# A nanobody against a bacterial plasmid stabilization protein

The target was a plasmid stabilization protein from bacteria, possibly just one domain of it. The site was a patch of helices and strands mixing charged side chains with hydrophobic ones.

Target sequence: MVQIKWLKSAKNDLKEIYDFVSLDSKRYAKFQIEKIQNKTEILKTGNIVGKKVSELDDENIREIFEGNYRIIYRIVSPEEIHIILIHHGARNLHNRAK

Starting nanobody (VHH): QVQLQESGGGLVQAGDSLRLSCAASGRTIFEYTMGWFRQAPGKEREFVAASGLKTYYADSVKGRFTISRNNAKNTVYLQMNSLKPEDTAVYYCVARRGSFLLYPGRPERYDYWGQGTQVTVSS

Co-folded model of the target and the binder:
């Protein structure tokens, strides 16, 4: 059974996503966060189910998707993975800086 | 945990280019939103640029400045072209863990700050 560790970077991303979606609906924000968390359970099987990320040339950095959210993880060992980032693939955060 | 060191500042003439570097240590920058703020004498800190999985620029520098990163060297860059006297400031490298950061232009969103490097643009 593969152990899943959520790094601070991914926990921060979940909180930012929750806060963003909560602008419209706190109930839906909670639901979305739970779907993202539940999706990572497929990684416990030990099978390599994710694809390499396009931003890096690293065989051990992989992604899976929950809707439009990329769940980026690192294969640390055969028994351990780290969830390192959660990213909205189509979302442009530039508009939020204004 | 992450430590940031800027370099590449200096005195240049209006219209010149300058490239700032920010070497990070302690953690890989891939896990961070990295950015640049600047502060001119007597003014508040001003957002310049940020880079996570996407990039963001202040309107005052868009088209002139380019933020980039080299994950293998654990280094972030700010390429500054067509410099103007109003670009004169201390430039700070900044970092926050994560890639999905609301309000990247707010200085309080960033937990780690470098020491700063002076850029002076004379006419």
């Amino acid at each position: 059974m593969v152990q899943i560790k959520w790094l601070k970077s991914a926990k921060n991303d979940l909180k930012e996503i929750y806060d963003f979606v909560s602008l419209d609906s706190k109930r839906y924000a909670k639901f979305q966060i739970e779907k993202i968390q539940n999706k990572t359970e497929i990684l416990k099987t030990g099978n390599i189910v994710g694809k390499k990320v396009s931003e890096l040339d690293d065989e051990n950095i992989r992604e899976i998707f929950e809707g439009n959210y990329r769940i980026i993880y690192r294969i640390v060992s055969p028994e351990e993975i780290h969830i390192i980032l959660i990213h909205h693939g189509a979302r442009n955060l530039h508009n939020r800086a204004k | 945990q992450v430590q940031l060191q800027e370099s590449g500042g200096g005195l240049v003439q209006a219209g010149d280019s300058l490239r700032l570097s920010c070497a990070a240590s302690g953690r890989t920058i891939f896990e961070y939103t990295m950015g640049w703020f600047r502060q001119a004498p007597g003014k508040e800190r001003e957002f310049v640029a940020a880079s996570g999985l996407k990039t963001y620029y202040a309107d005052s520098v868009k088209g002139r400045f380019t933020i980039s990163r080299n994950n293998a060297k654990n280094t972030v860059y700010l390429q500054m072209n067509s410099l103007k006297p109003e670009d004169t400031a201390v430039y700070y490298c900044v970092a926050r863990r994560g890639s999905f950061l609301l309000y990247p232009g707010r200085p309080e969103r960033y937990d780690y700050w470098g020491q700063g490097t002076q850029v002076t643009v004379s006419s």

All structures here were computed, and every verdict on binding came from how the predicted interface scored, with nothing measured. Numbering runs sequentially along each chain, without an antibody scheme. A script picked the swaps, and each candidate was built on and compared with the best design so far, the parent.

## CDR2 and the flanks of CDR3

The first candidate carried Y57E in the binder's CDR2, where the tyrosine had no stable contact with the target. In its presence, predicted binding appeared enhanced, and this became the parent. The glutamate made no stable contact either, so the contacts did not explain the gain.

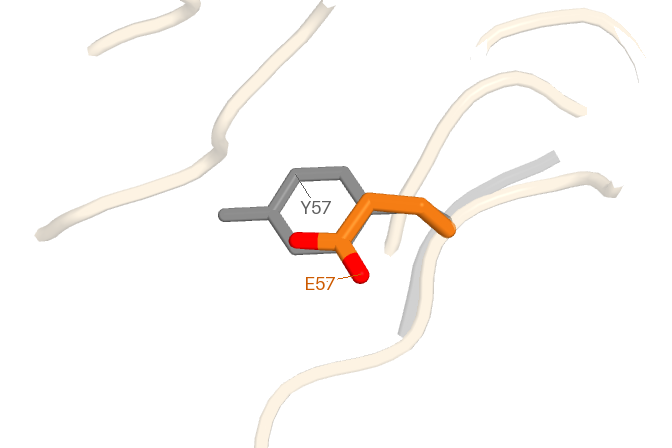
Y57E, with the old side chain in gray and the new in orange; target residues, blue in these close-ups, are too distant to be drawn here. In every panel, a dashed line is a polar contact in that particular model; the discussion ignores those that don't recur across predictions.

Next came R97T/L102M in CDR3. Binder R97 lay against target K8 and S9 and made a backbone hydrogen bond to N12. Binder L102 made one to target E16 and rested on D19, F20 and A97. The pair was roughly neutral for predicted binding, and the parent stayed. Both replacements kept those contacts, with small gains and a loss elsewhere. Backbone bonds need no particular side chain, which may explain the tolerance.

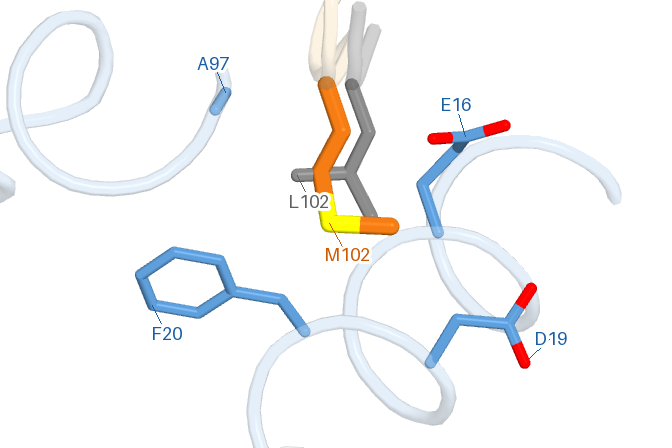
L102M beside target E16, D19, F20 and A97.

## The CDR3 tip and the target helix

F100R/Y103K changed two CDR3 aromatics. Binder F100 sat against target E16, I17, F20 and L93, with its backbone bonded to D13, while Y103 only grazed target A97. It seemed that the pair, placed in the parent, was strongly unfavorable to predicted binding. No reliable pose emerged. A charge in that largely hydrophobic patch was a plausible cause, though the swaps were not separated here.

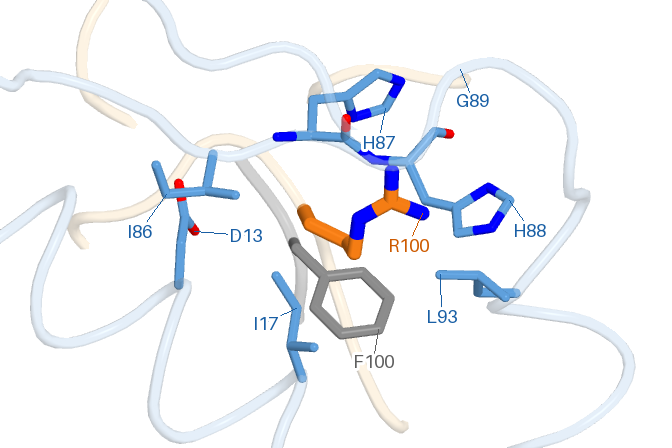
F100R laid onto the parent's pose, near target D13, I17, H87 and L93.

T28E/F100R combined the same swap at the CDR3 tip with one in CDR1, where binder T28 brushed target R74. With these present, predicted binding appeared greatly diminished. The complex could not be modelled confidently, so any pairing of the new glutamate with R74 remained unknown. Suspicion fell on the shared arginine.

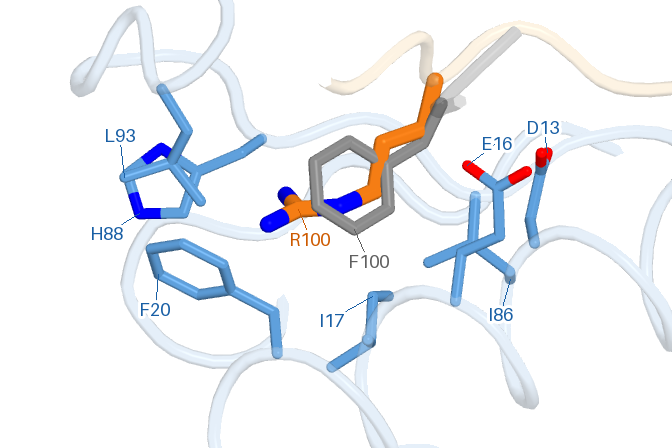
F100R among target D13, E16, I17, F20 and L93.

S99L/F100K replaced that phenylalanine and its neighbor. Binder S99 hydrogen-bonded to target D13 through both backbone and side chain, bonded to the backbone of I86, and touched L85. The combination was highly unfavorable for predicted binding and gave no dependable pose. Leucine lacks serine's hydroxyl, and lysine again brought charge to a greasy surface, so either could have been responsible.

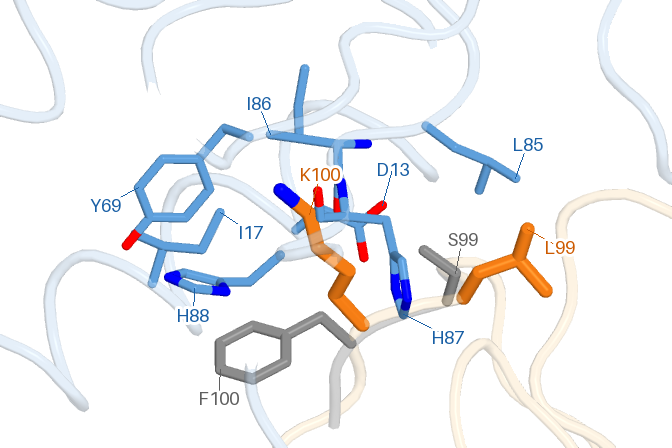
S99L/F100K laid onto the parent's pose, near target D13, I17, L85 and I86.

L101F enlarged a binder residue that only skimmed target E16. In the parent, it seemed unfavorable to predicted binding. The new ring found no lasting contact. Binder F30 picked up target I61, but the salt bridge from binder E31 to target R74 disappeared, as did binder N71's contact with L56 and binder R97's bond to N12. Such scattered losses suggested that the nanobody had shifted on the site.

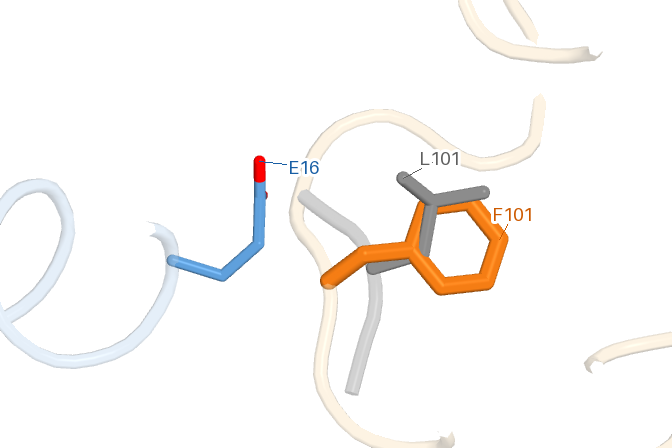
L101F with target E16.

F100R was then tried alone, removing the ring from target I17, F20 and L93. In its presence, predicted binding appeared sharply diminished, with no trustworthy pose. This swap was therefore enough to account for both earlier results that included it. The likely problem was fitting a long, charged side chain among nonpolar ones, despite the acidic residues nearby.

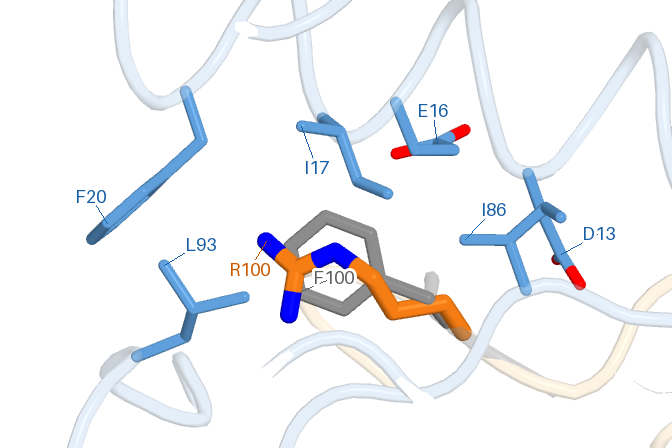
F100R alone, beside target D13, E16, I17, F20 and L93.

G98H added a side chain where the binder's CDR3 passed lightly over target S9, D13 and L85. It was very unfavorable for predicted binding, and the model settled on no clear pose. Light contact need not mean spare room: glycine may have let the loop approach closely, or bend in a way other residues resist.

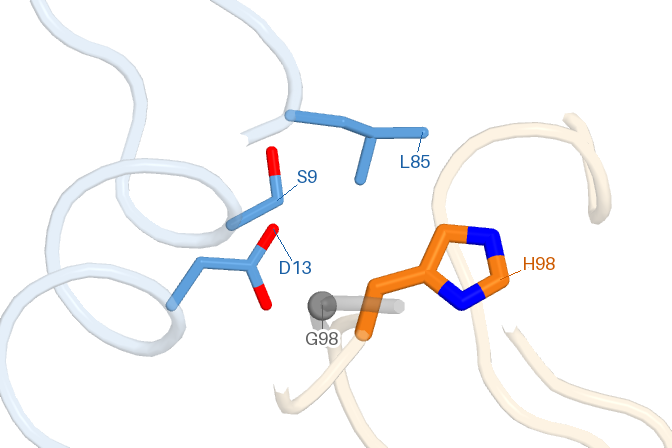
G98H laid onto the parent's pose, by target S9, D13 and L85.

## The loops over the target's strands

F30V/L101F paired a CDR1 swap with one already seen. Binder F30 pressed on target L56, I72, I84 and L85, while L101 lightly touched E16. It seemed that this pair was favorable to predicted binding, and it became the parent, with Y57E retained.

V30 only brushed that patch, but binder L53 gained contacts with target L56, I72 and L85, and F101 now packed against E16. Binder N71 lost target L56, and L102 lost D19. Since L101F alone had fared worse, F30V made the difference in this background. Perhaps the smaller residue let CDR2 settle onto the hydrophobic surface. F30V was never tried alone.

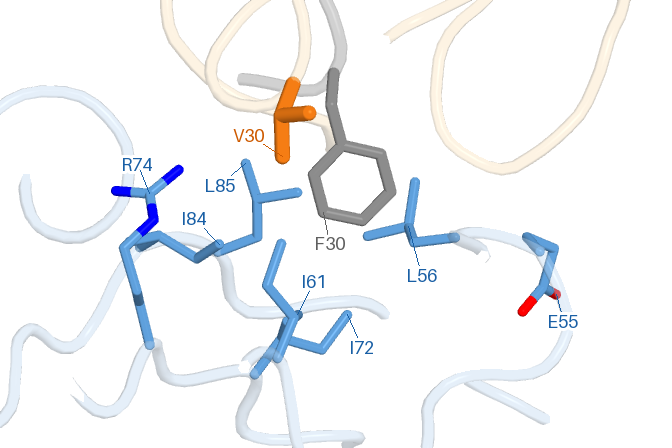
F30V facing target L56, I61, I72, R74, I84 and L85.

G98L returned to the binder glycine skimming target S9, D13 and L85. With leucine there, predicted binding appeared much diminished, and no convincing pose formed. Both a polar ring and a nonpolar branch had now fared badly, pointing to size or backbone geometry as the constraint.

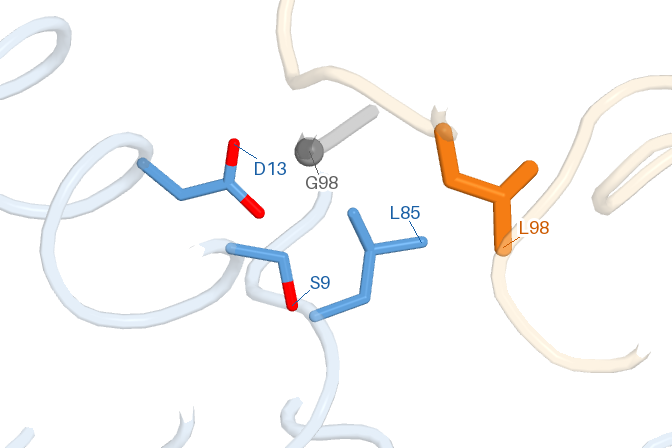
G98L near target S9, D13 and L85.

L53F/G98F/Y103N touched CDR2 and CDR3. Binder L53 lay on target L56, I72, L85 and H87, G98 made its usual light contacts, and Y103 rested on target A97 with a hydrogen bond between their backbones. The set was strongly unfavorable for predicted binding, leaving the pose uncertain. Losing the glycine could have sufficed, so little was learned about the other swaps.

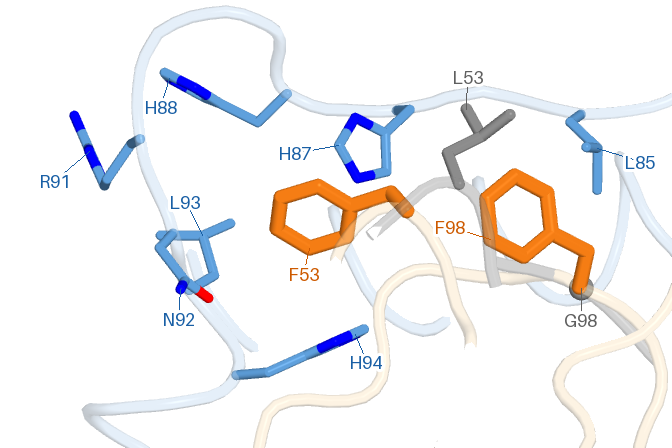
L53F/G98F laid onto the parent's pose, with target L85, H87, R91 and H94.

G98L/S99I/F100L rewrote the binder stretch around target D13, including the serine bonded to D13 and I86 and the ring against I17, F20 and L93. Placed in the parent, it seemed deeply unfavorable to predicted binding. There was no credible pose to inspect. G98L had already done this alone, so isoleucine at 99 and leucine at 100 could not be judged.

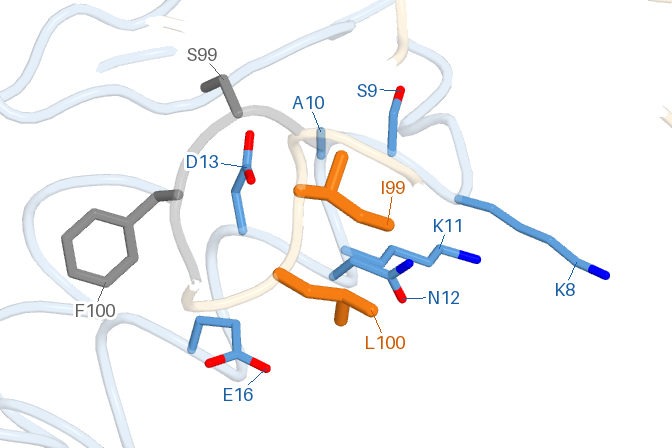
S99I/F100L laid onto the parent's pose, along target K8, S9, N12, D13 and E16.

T28S/G98Q/S99Y trimmed the binder threonine near target R74 and enlarged the glycine and serine beside target D13 and L85. In their presence, predicted binding appeared drastically diminished, without a well-defined pose. Crowding beneath CDR3 seemed a likelier cause than the mild CDR1 swap, although this candidate could not distinguish them.

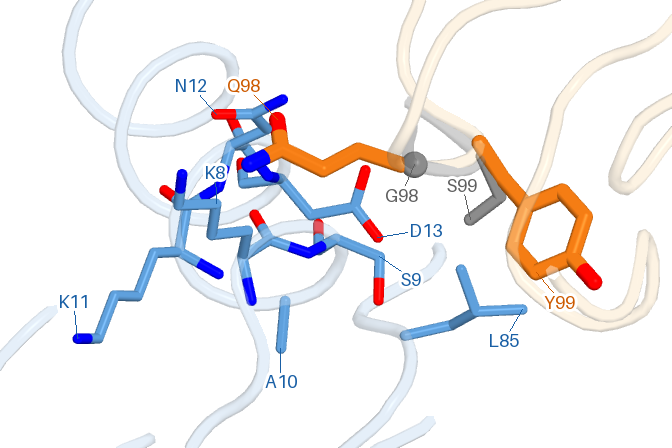
G98Q/S99Y laid onto the parent's pose, near target S9, N12, D13 and L85.

## Salt bridges and hydrogen bonds around the site

E31K reversed the charge of the CDR1 residue that formed a salt bridge with target R74. It was highly unfavorable for predicted binding, and the nanobody could not be placed with confidence. The simplest reading was that an attraction had become a repulsion.

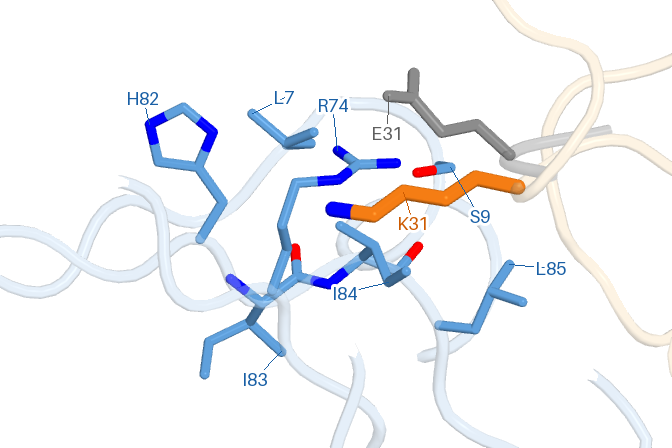
E31K laid onto the parent's pose, near target L7, R74 and I84.

S99L/Y103L replaced the binder serine bonded to target D13 and I86, and the tyrosine lying on target A97. It seemed that the pair was very unfavorable to predicted binding, with no reliable pose. Every candidate lacking S99 had fared badly, consistent with a need for its small size and hydroxyl, but each had carried other swaps too.

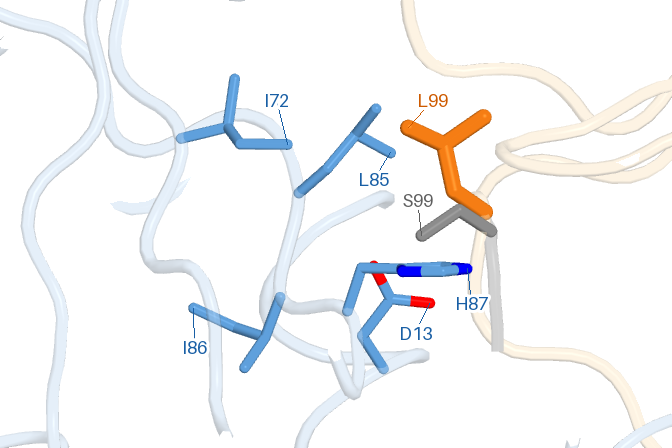
S99L laid onto the parent's pose, among target D13, I72, L85, I86 and H87.

K54E/R96K/F100G spanned CDR2 and CDR3. Binder K54 formed a salt bridge with target E55 but sat near the like charge of target R70. Binder R96 paired with target E16, and F100 covered D13, E16, I17, F20 and L93. With these swaps, predicted binding appeared greatly enhanced, and the candidate became the parent.

E54 packed against target H87 and hydrogen-bonded to it, K96 kept the bridge to E16, and G100 only grazed D13. Binder F101 moved from target E16 to I17, and S99 gained H87. Binder L53 traded target L85 for E55, while L102 lost its backbone bond to E16. Removing the repulsion from R70 may have helped. Glycine may also have let F101 take over the hydrophobic patch, which a bulky, charged arginine at 100 would hardly allow. None of these swaps was tested separately, so none could be given the credit.

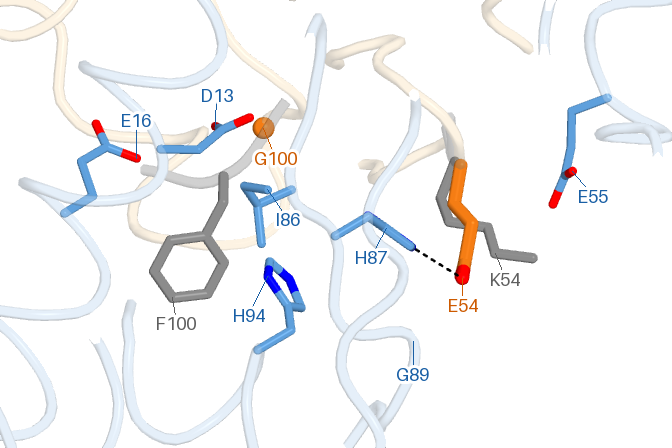
K54E/F100G with target D13, E16, E55, H87 and H94.

## What the predictions favored on this target

The best design overall carried F30V/K54E/Y57E/R96K/F100G/L101F. Its predicted binding was far better than the start's, and its interface was modelled with confidence.

Final sequence: QVQLQESGGGLVQAGDSLRLSCAASGRTIVEYTMGWFRQAPGKEREFVAASGLETYEADSVKGRFTISRNNAKNTVYLQMNSLKPEDTAVYYCVAKRGSGFLYPGRPERYDYWGQGTQVTVSS

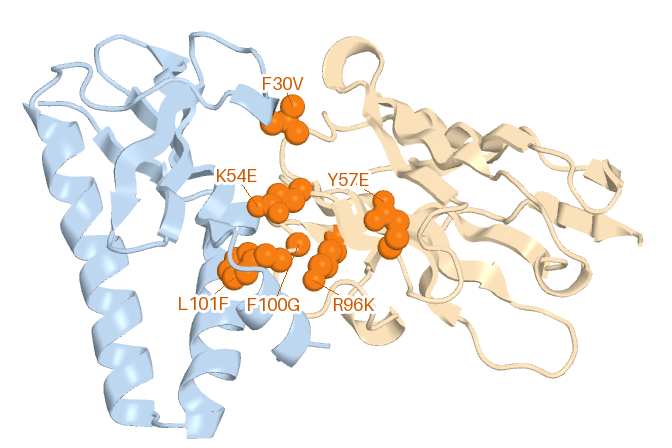
The final complex, with the target in pale blue, the binder in pale orange and side chains that differ from the start as orange spheres.

The predictions favored a close-fitting CDR3, with glycine at binder position 98 and serine at 99, bonded to target D13 and I86. Beyond these, the target offered a surface for hydrophobic side chains: binder F101 lay on I17, H87, H88 and L93, L102 on I17 and F20, and Y103 on A97. Position 100 could be glycine, at least alongside F101 and the accompanying swaps.

Charges were best matched to their neighbors, with an acid at binder 31 for target R74 and bases at 96 and 109 for target E16. The best model also had glutamate at binder 54 against target H87, leucine at 53 on target L56 and I72, and a small valine at 30. Glutamate at 57 was favored for reasons that stayed unclear.

The swaps to avoid, by these predictions, were bulk at binder 98, arginine and probably lysine at 100, lysine at 31, and phenylalanine at 101 while F30 remained. Larger residues at 99 also looked risky, though that evidence came only from combinations.